User: The target is a MerR family transcriptional regulator from Bacteroidota.

Target sequence: MLINELSKKTGVTIHTLRYYENLGLIQGTADENVKTNNYKNYDESVIERIQIIAEAKEVGFTLAEIKKMLESWFGGTLKEKELHKLFSEKIKEIDTKIKQLKQMKKRLEKVVKEVGNGLEC

Starting nanobody, numbered sequentially rather than by an antibody scheme: QVQLVESGGGSVQAGGSLRLSCAASGNTDFVRYMGWFRQAPGKEREGVAALYTLNGYPYYADSVKGRFTVSLDNAKNTVYLQMNSLKPEDTALYYCAAREALGFSGHLDPSKYDYWGQGTQVTVSA

Backbone model:
């Protein structure tokens, strides 16, 4: 399929699809008989790649991390230990964010008390 | 957290049509796949059709391709299964199911789905 059909099927803009291609997250194939062919073809597996990109970004994976996932998932080089490490490190990052949000909540609770005490003065 | 309510089941003669509906409610923020599964008496639950909720991209079991259509109404958080050219072998209890994000494979695999409806009976007479 051409890039405009891929955009319609995935709901992702052509601009974003070209950006993903430039980063090596997706790839199209060009006709070898046309040296200046700007019409790349994308197969159905690219739709699955785009879904993986969208889902991984939601949980805070970087595009570099996502590229590793896609290479492993579709390139046949995936090692279970490498994938386990990738997700485990992301869980640790999320734990750190939870700790930071709890500290921010405590600071706001203190401010609310201080505003209440200041209003009584 | 996610409640699924199916409707639209019933009895129909072979060659007929039915449309199943599944309304999702509760915390659907991370639901990314919704689908239909079926279980005939004495058989294992099998995937029928599913879709990715953000773009509607469908997945079909080979046995229903060209006869069934899965679709999504984002405004109502409702997935539909349009069943045409029904056969007696389509007789089963049909379940709606939902799956959260990071569903990288197995879109028609019942073991991958997190939330399930109660099921709606579809009976197709010869």
């Amino acid at each position: 399929m051409l890039i405009n059909e891929l955009s319609k099927k995935t709901g992702v803009t052509i601009h974003t699809l070209r950006y993903y291609e430039n980063l090596g997250l997706i790839q199209g194939t060009a006709d070898e008989n046309v040296k200046t062919n700007n019409y790349k073809n994308y197969d159905e597996s690219v739709i699955e790649r785009i879904q993986i990109i969208a889902e991984a970004k939601e949980v805070g994976f970087t595009l570099a991390e996502i590229k590793k996932m896609l290479e492993s998932w579709f390139g046949g080089t995936l090692k279970e230990k490498e994938l386990h490490k990738l997700f485990s490190e992301k869980i640790k990052e999320i734990d750190t964010k939870i700790k930071q949000l709890k500290q921010m909540k405590k600071r706001l609770e203190k401010v609310v008390k201080e505003v209440g005490n200041g209003l009584e003065c | 957290q996610v409640q699924l309510v199916e409707s639209g089941g019933g009895s129909v003669q072979a060659g007929g049509s039915l449309r199943l509906s599944c309304a999702a409610s509760g915390n659907t923020d991370f639901v990314r796949y919704m689908g239909w599964f079926r279980q005939a008496p004495g058989k294992e639950r099998e995937g029928v059709a599913a879709l990715y909720t953000l773009n509607g991209y469908p997945y079909y079991a080979d046995s229903v391709k060209g006869r069934f259509t899965v679709s999504l109404d984002n405004a109502k958080n409702t997935v539909y299964l349009q069943m045409n050219s029904l056969k007696p072998e389509d007789t089963a209890l049909y379940y709606c199911a939902a799956r959260e994000a990071l569903g990288f494979s197995g879109h028609l695999d019942p073991s991958k789905y997190d939330y399930w409806g109660q099921g709606t009976q579809v009976t197709v007479s010869a």

Model: All structures and mutation effects here are inferred from computer predictions, not measured.

User: In the first round, is the nanobody predicted to bind worse after F104G?

Model: Yes, it binds worse in the prediction. F104, in CDR3, rests against the target's I52, W73 and F87. Glycine only grazes that area, and the loss of nonpolar contact probably explains the drop. The starting design remains the running best.

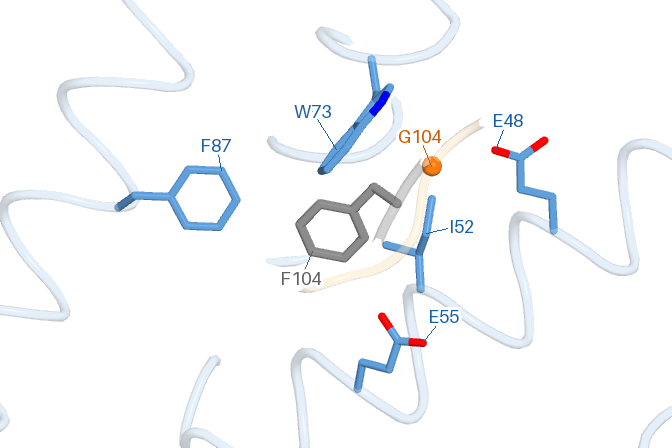
F104G beside target E48, I52, E55, W73 and F87, with the old side chain gray, the new one orange and target residues blue. Here and below, any dashes link polar atoms that lie close in one sampled model; a bond that most other predictions lack is treated as absent in the text.

User: What happens to predicted affinity with N55R/L102F?

Model: It falls, so both are set aside. In CDR2, R55 keeps asparagine's contact with target T10, hydrogen-bonds to its backbone and reaches G11. In CDR3, F102 extends beyond target E55 to A56, V59, F61 and F87. These added contacts don't explain the loss.

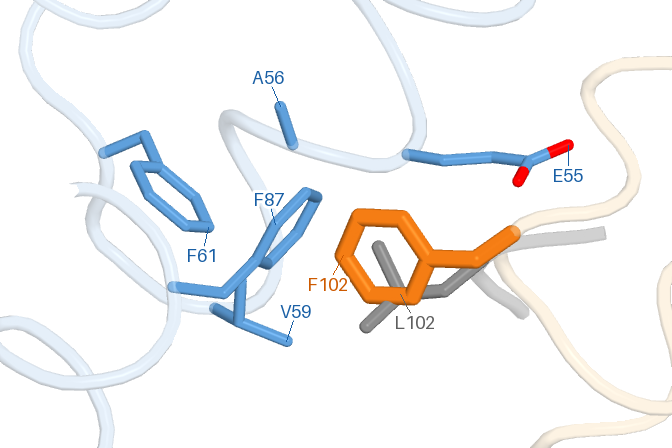
L102F with target E55, A56, V59, F61 and F87.

User: How does L102F/S105G rate: helpful, harmful or neutral?

Model: Helpful, by prediction, and it becomes the running best. F102 again spreads over the target's nonpolar patch, now including M69. S105 only brushed target W73, whereas G105 makes a backbone hydrogen bond to target E48, perhaps because glycine lets the loop bend. Neither mutation is tested alone, so the gain belongs to the pair.

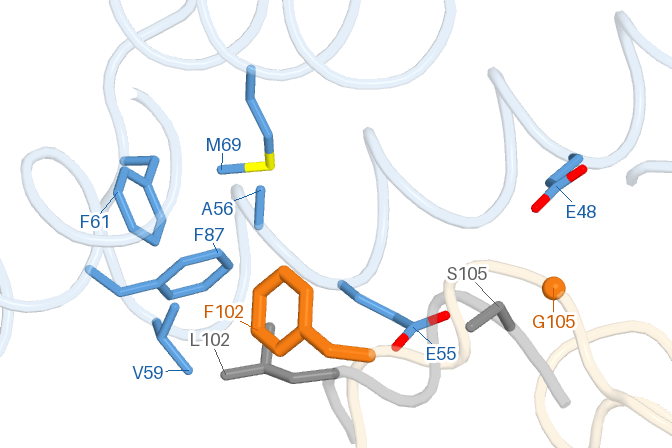
L102F/S105G with target E48, E55, A56, V59, F61, M69 and F87.

User: Does Y57V leave predicted affinity intact?

Model: No, it drops sharply, and Y57 stays. This CDR2 tyrosine lies against the target's K9 and I47 and hydrogen-bonds to E44. Valine touches only target T10, apparently too short to span the same surface.

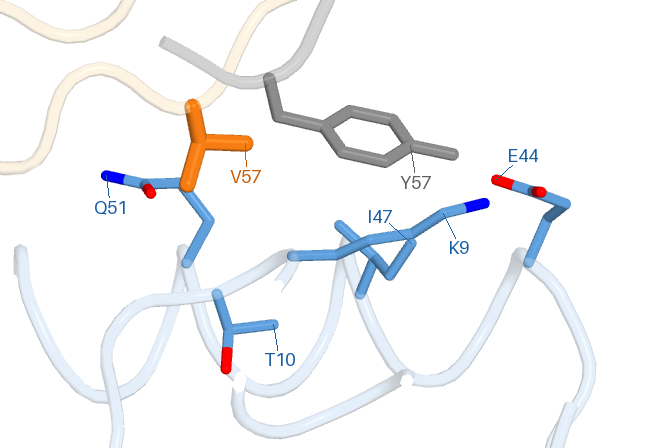
Y57V with target K9, T10, E44, I47 and Q51.

User: What is the net effect of Y57D on the running best?

Model: A large predicted loss, so it is rejected. The binder can no longer be placed reliably on the target. Aspartate removes the ring that covers target I47 and could bring a negative charge near E44, though that explanation is only an inference.

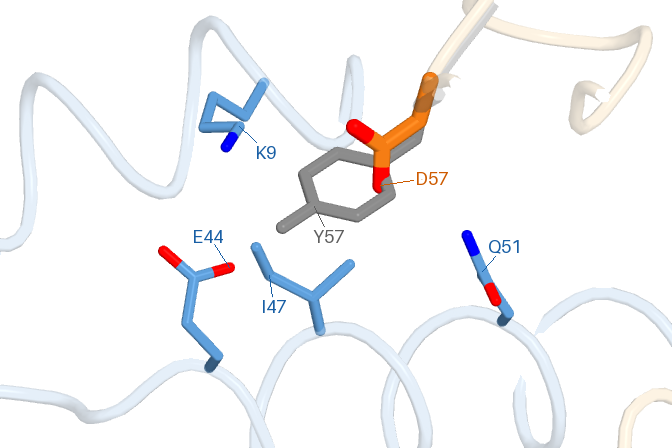
Y57D with target K9, E44, I47 and Q51.

User: Is D29H/Y52F expected to bind worse than the running best?

Model: No, predicted binding is about the same, and the running best stands. Position 29, in CDR1, makes no lasting target contact with either residue. In CDR2, F52 loses tyrosine's hydrogen bond to the target's Q51 backbone but still lies against Q51 and E55, suggesting that the ring matters more than the hydroxyl.

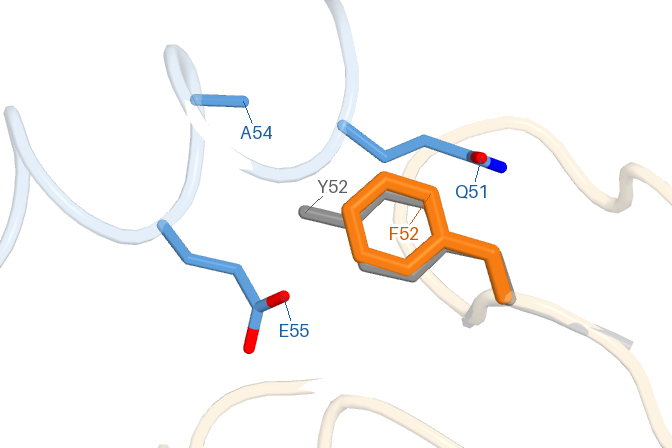
Y52F with target Q51, A54 and E55.

User: What does Y52L do to modelled affinity?

Model: It falls steeply, so Y52 is kept. With leucine, the prediction finds no dependable binding arrangement. A branched side chain seems a poor substitute for a flat ring against target Q51 and E55.

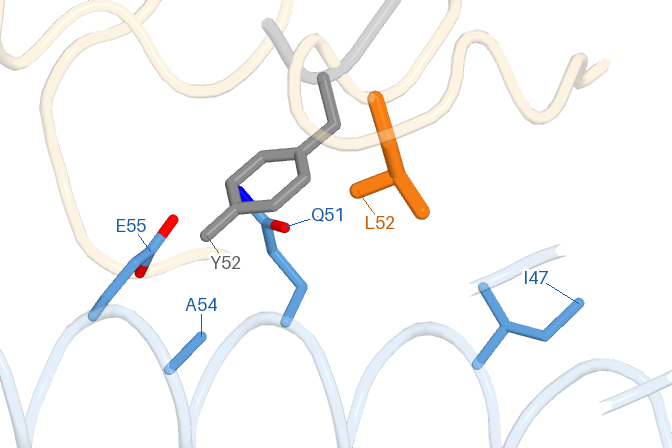
Y52L with target I47, Q51, A54 and E55.

User: How would you rate Y57M?

Model: It hurts predicted binding and is dropped, though it costs less than valine or aspartate. Methionine holds on to target I47 but loses K9 and the hydrogen bond to E44. A long nonpolar chain appears to do only part of tyrosine's job.

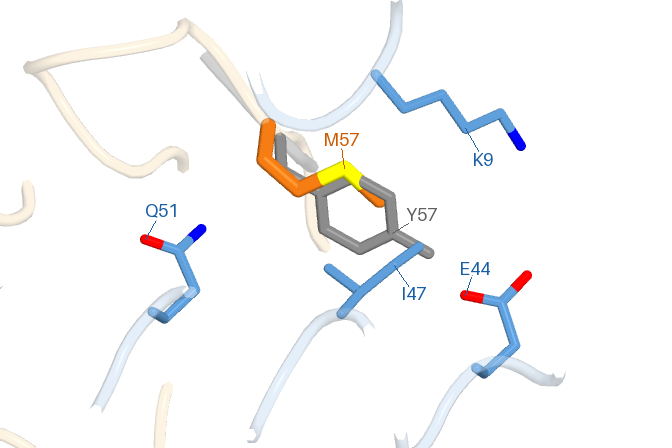
Y57M with target K9, E44, I47 and Q51.

User: Is computed affinity unchanged by L54R?

Model: No, it increases, making this the running best. L54, in CDR2, has no stable target contact, while arginine forms salt bridges with the target's E55 and E58. The binder's R32 and Y52 also gain polar contacts with E55. A long, positive side chain plausibly suits this acidic pair.

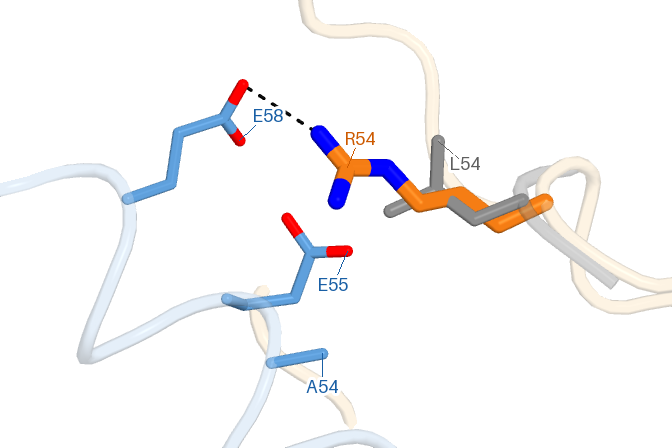
L54R with target A54, E55 and E58.

User: What is the net result of Y33L/Y59V?

Model: A large loss in predicted binding, so neither is carried forward. Y33 in CDR1 and Y59 in CDR2 both hydrogen-bond to target Q51. Their shorter, nonpolar replacements make no persistent target contact, and the binder's R32 and Y52 lose bonds to E55. How much each mutation contributes is unresolved.

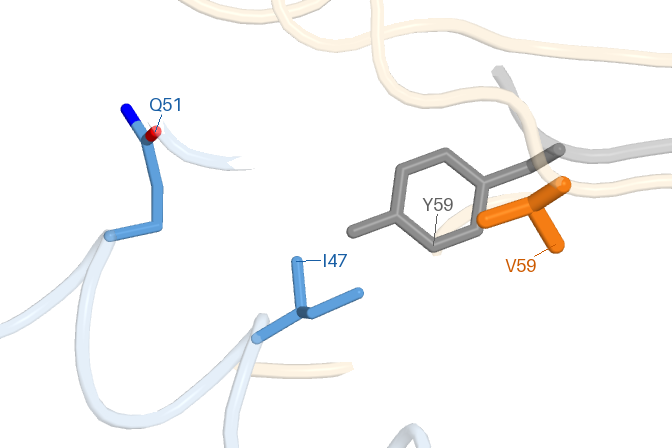
Y59V with target I47 and Q51.

User: Does R54N make this a worse binder in the prediction?

Model: Yes, modelled binding is weaker, and R54 stays. Asparagine just skims target E58, so both of arginine's salt bridges disappear, along with the one from the binder's R32 to E55. Polarity without charge or reach seems insufficient here.

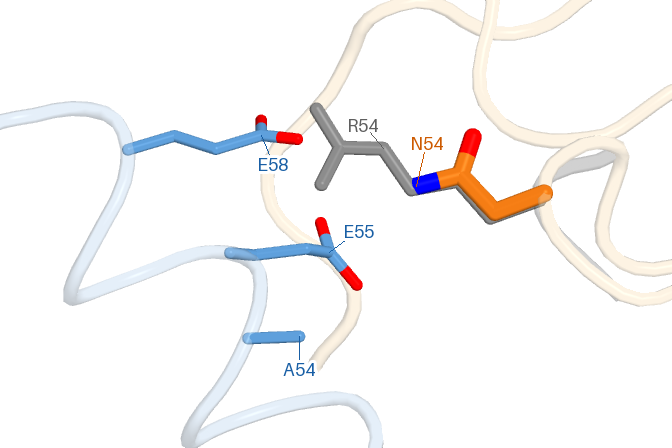
R54N with target A54, E55 and E58.

User: Where does predicted affinity go with Y52H?

Model: Down, leaving the running best as it is. Histidine keeps the contact with target Q51 and the hydrogen bond to E55, but no longer lies against E55. The binder also loses both R54 salt bridges and the one from R32 to E55. The larger ring may help position these neighbours.

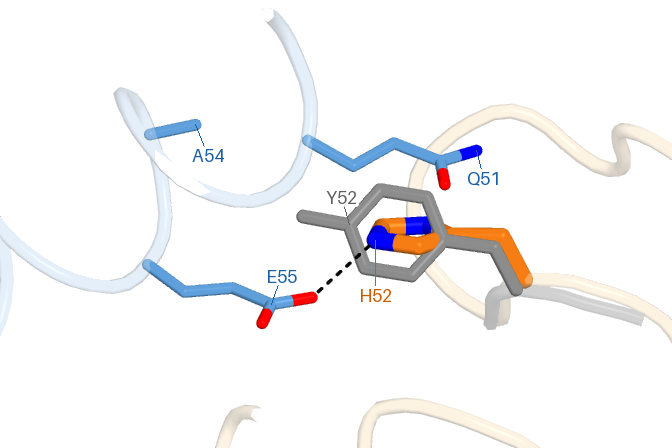
Y52H with target Q51, A54 and E55.

User: Does F102Y help, hurt or make no difference?

Model: It hurts predicted binding badly, so F102 remains. Phenylalanine touches the target's E55, A56, V59 and F87, while tyrosine retains only E55. The binder's F104 also loses its hold on target E48 and M69. The added hydroxyl probably fits poorly in this nonpolar patch.

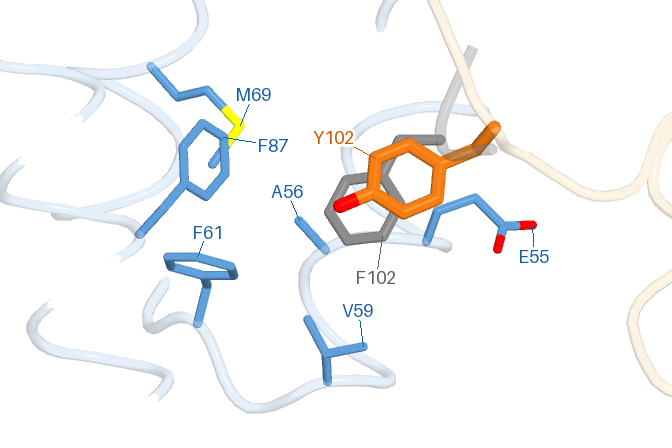
F102Y with target E55, A56, V59, F61, M69 and F87.

User: Does F104H preserve the expected affinity?

Model: Predicted affinity actually rises, and this becomes the running best. F104 contacts the target's I52, M69, W73 and F87, with a backbone hydrogen bond to E48. Histidine instead settles against E48, W73 and F74 and hydrogen-bonds to E48 through its side chain. The binder's F102 picks up I52, and its H107 settles against E48. Unlike glycine, histidine keeps a ring, and its polarity may suit a spot between acidic and aromatic residues.

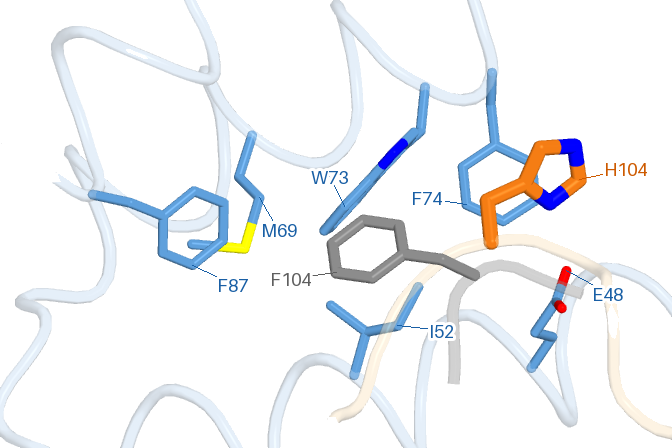
F104H with target E48, I52, M69, W73, F74 and F87.

User: What net effect does R32Y have?

Model: A large predicted loss, so it is discarded. R32, in CDR1, forms salt bridges with target E55 and E58. Tyrosine touches both and hydrogen-bonds to E58, but has no positive charge to offer, which likely accounts for the loss. The binder's Y52 also gives up its hydrogen bond to E55.

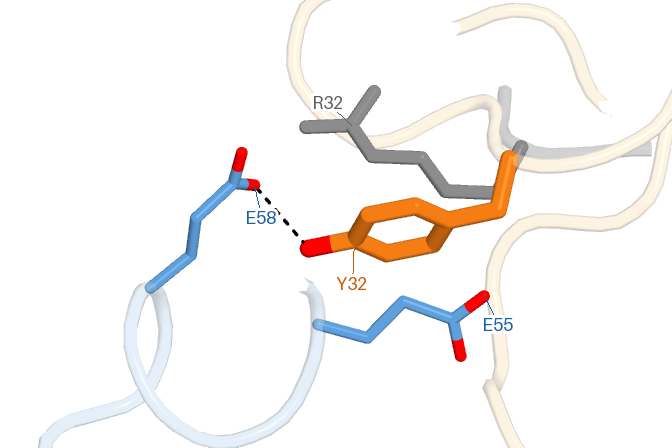
R32Y with target E55 and E58.

User: Which design comes out best overall?

Model: The one carrying L54R/L102F/F104H/S105G. It has a confidently modelled interface and is predicted to bind far better than the start.

Final sequence: QVQLVESGGGSVQAGGSLRLSCAASGNTDFVRYMGWFRQAPGKEREGVAALYTRNGYPYYADSVKGRFTVSLDNAKNTVYLQMNSLKPEDTALYYCAAREAFGHGGHLDPSKYDYWGQGTQVTVSA

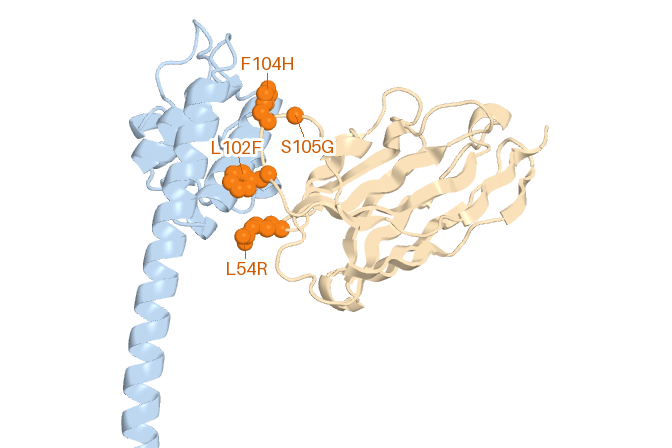
The whole final complex, with the target pale blue, the binder pale orange and side chains that differ from the start as orange spheres.

User: What does this target want from a binder?

Model: The predictions favor long, positive side chains at binder positions 32 and 54, facing the target's E55 and E58. They favor a six-membered aromatic ring at 52 against target Q51 and E55, tyrosine at 57 over target I47, and keeping the Y33 and Y59 pair that hydrogen-bonds to Q51.

In CDR3, they favor phenylalanine at 102 on the nonpolar patch around target A56 and F87, introduced together with glycine at 105, whose backbone meets target E48. At 104 they prefer histidine, a polar ring between the target's E48, W73 and F74.

They argue against neutral replacements for either arginine, leucine or histidine at 52, non-aromatic residues at 57, a hydroxyl on the ring at 102, and removing the side chain at 104.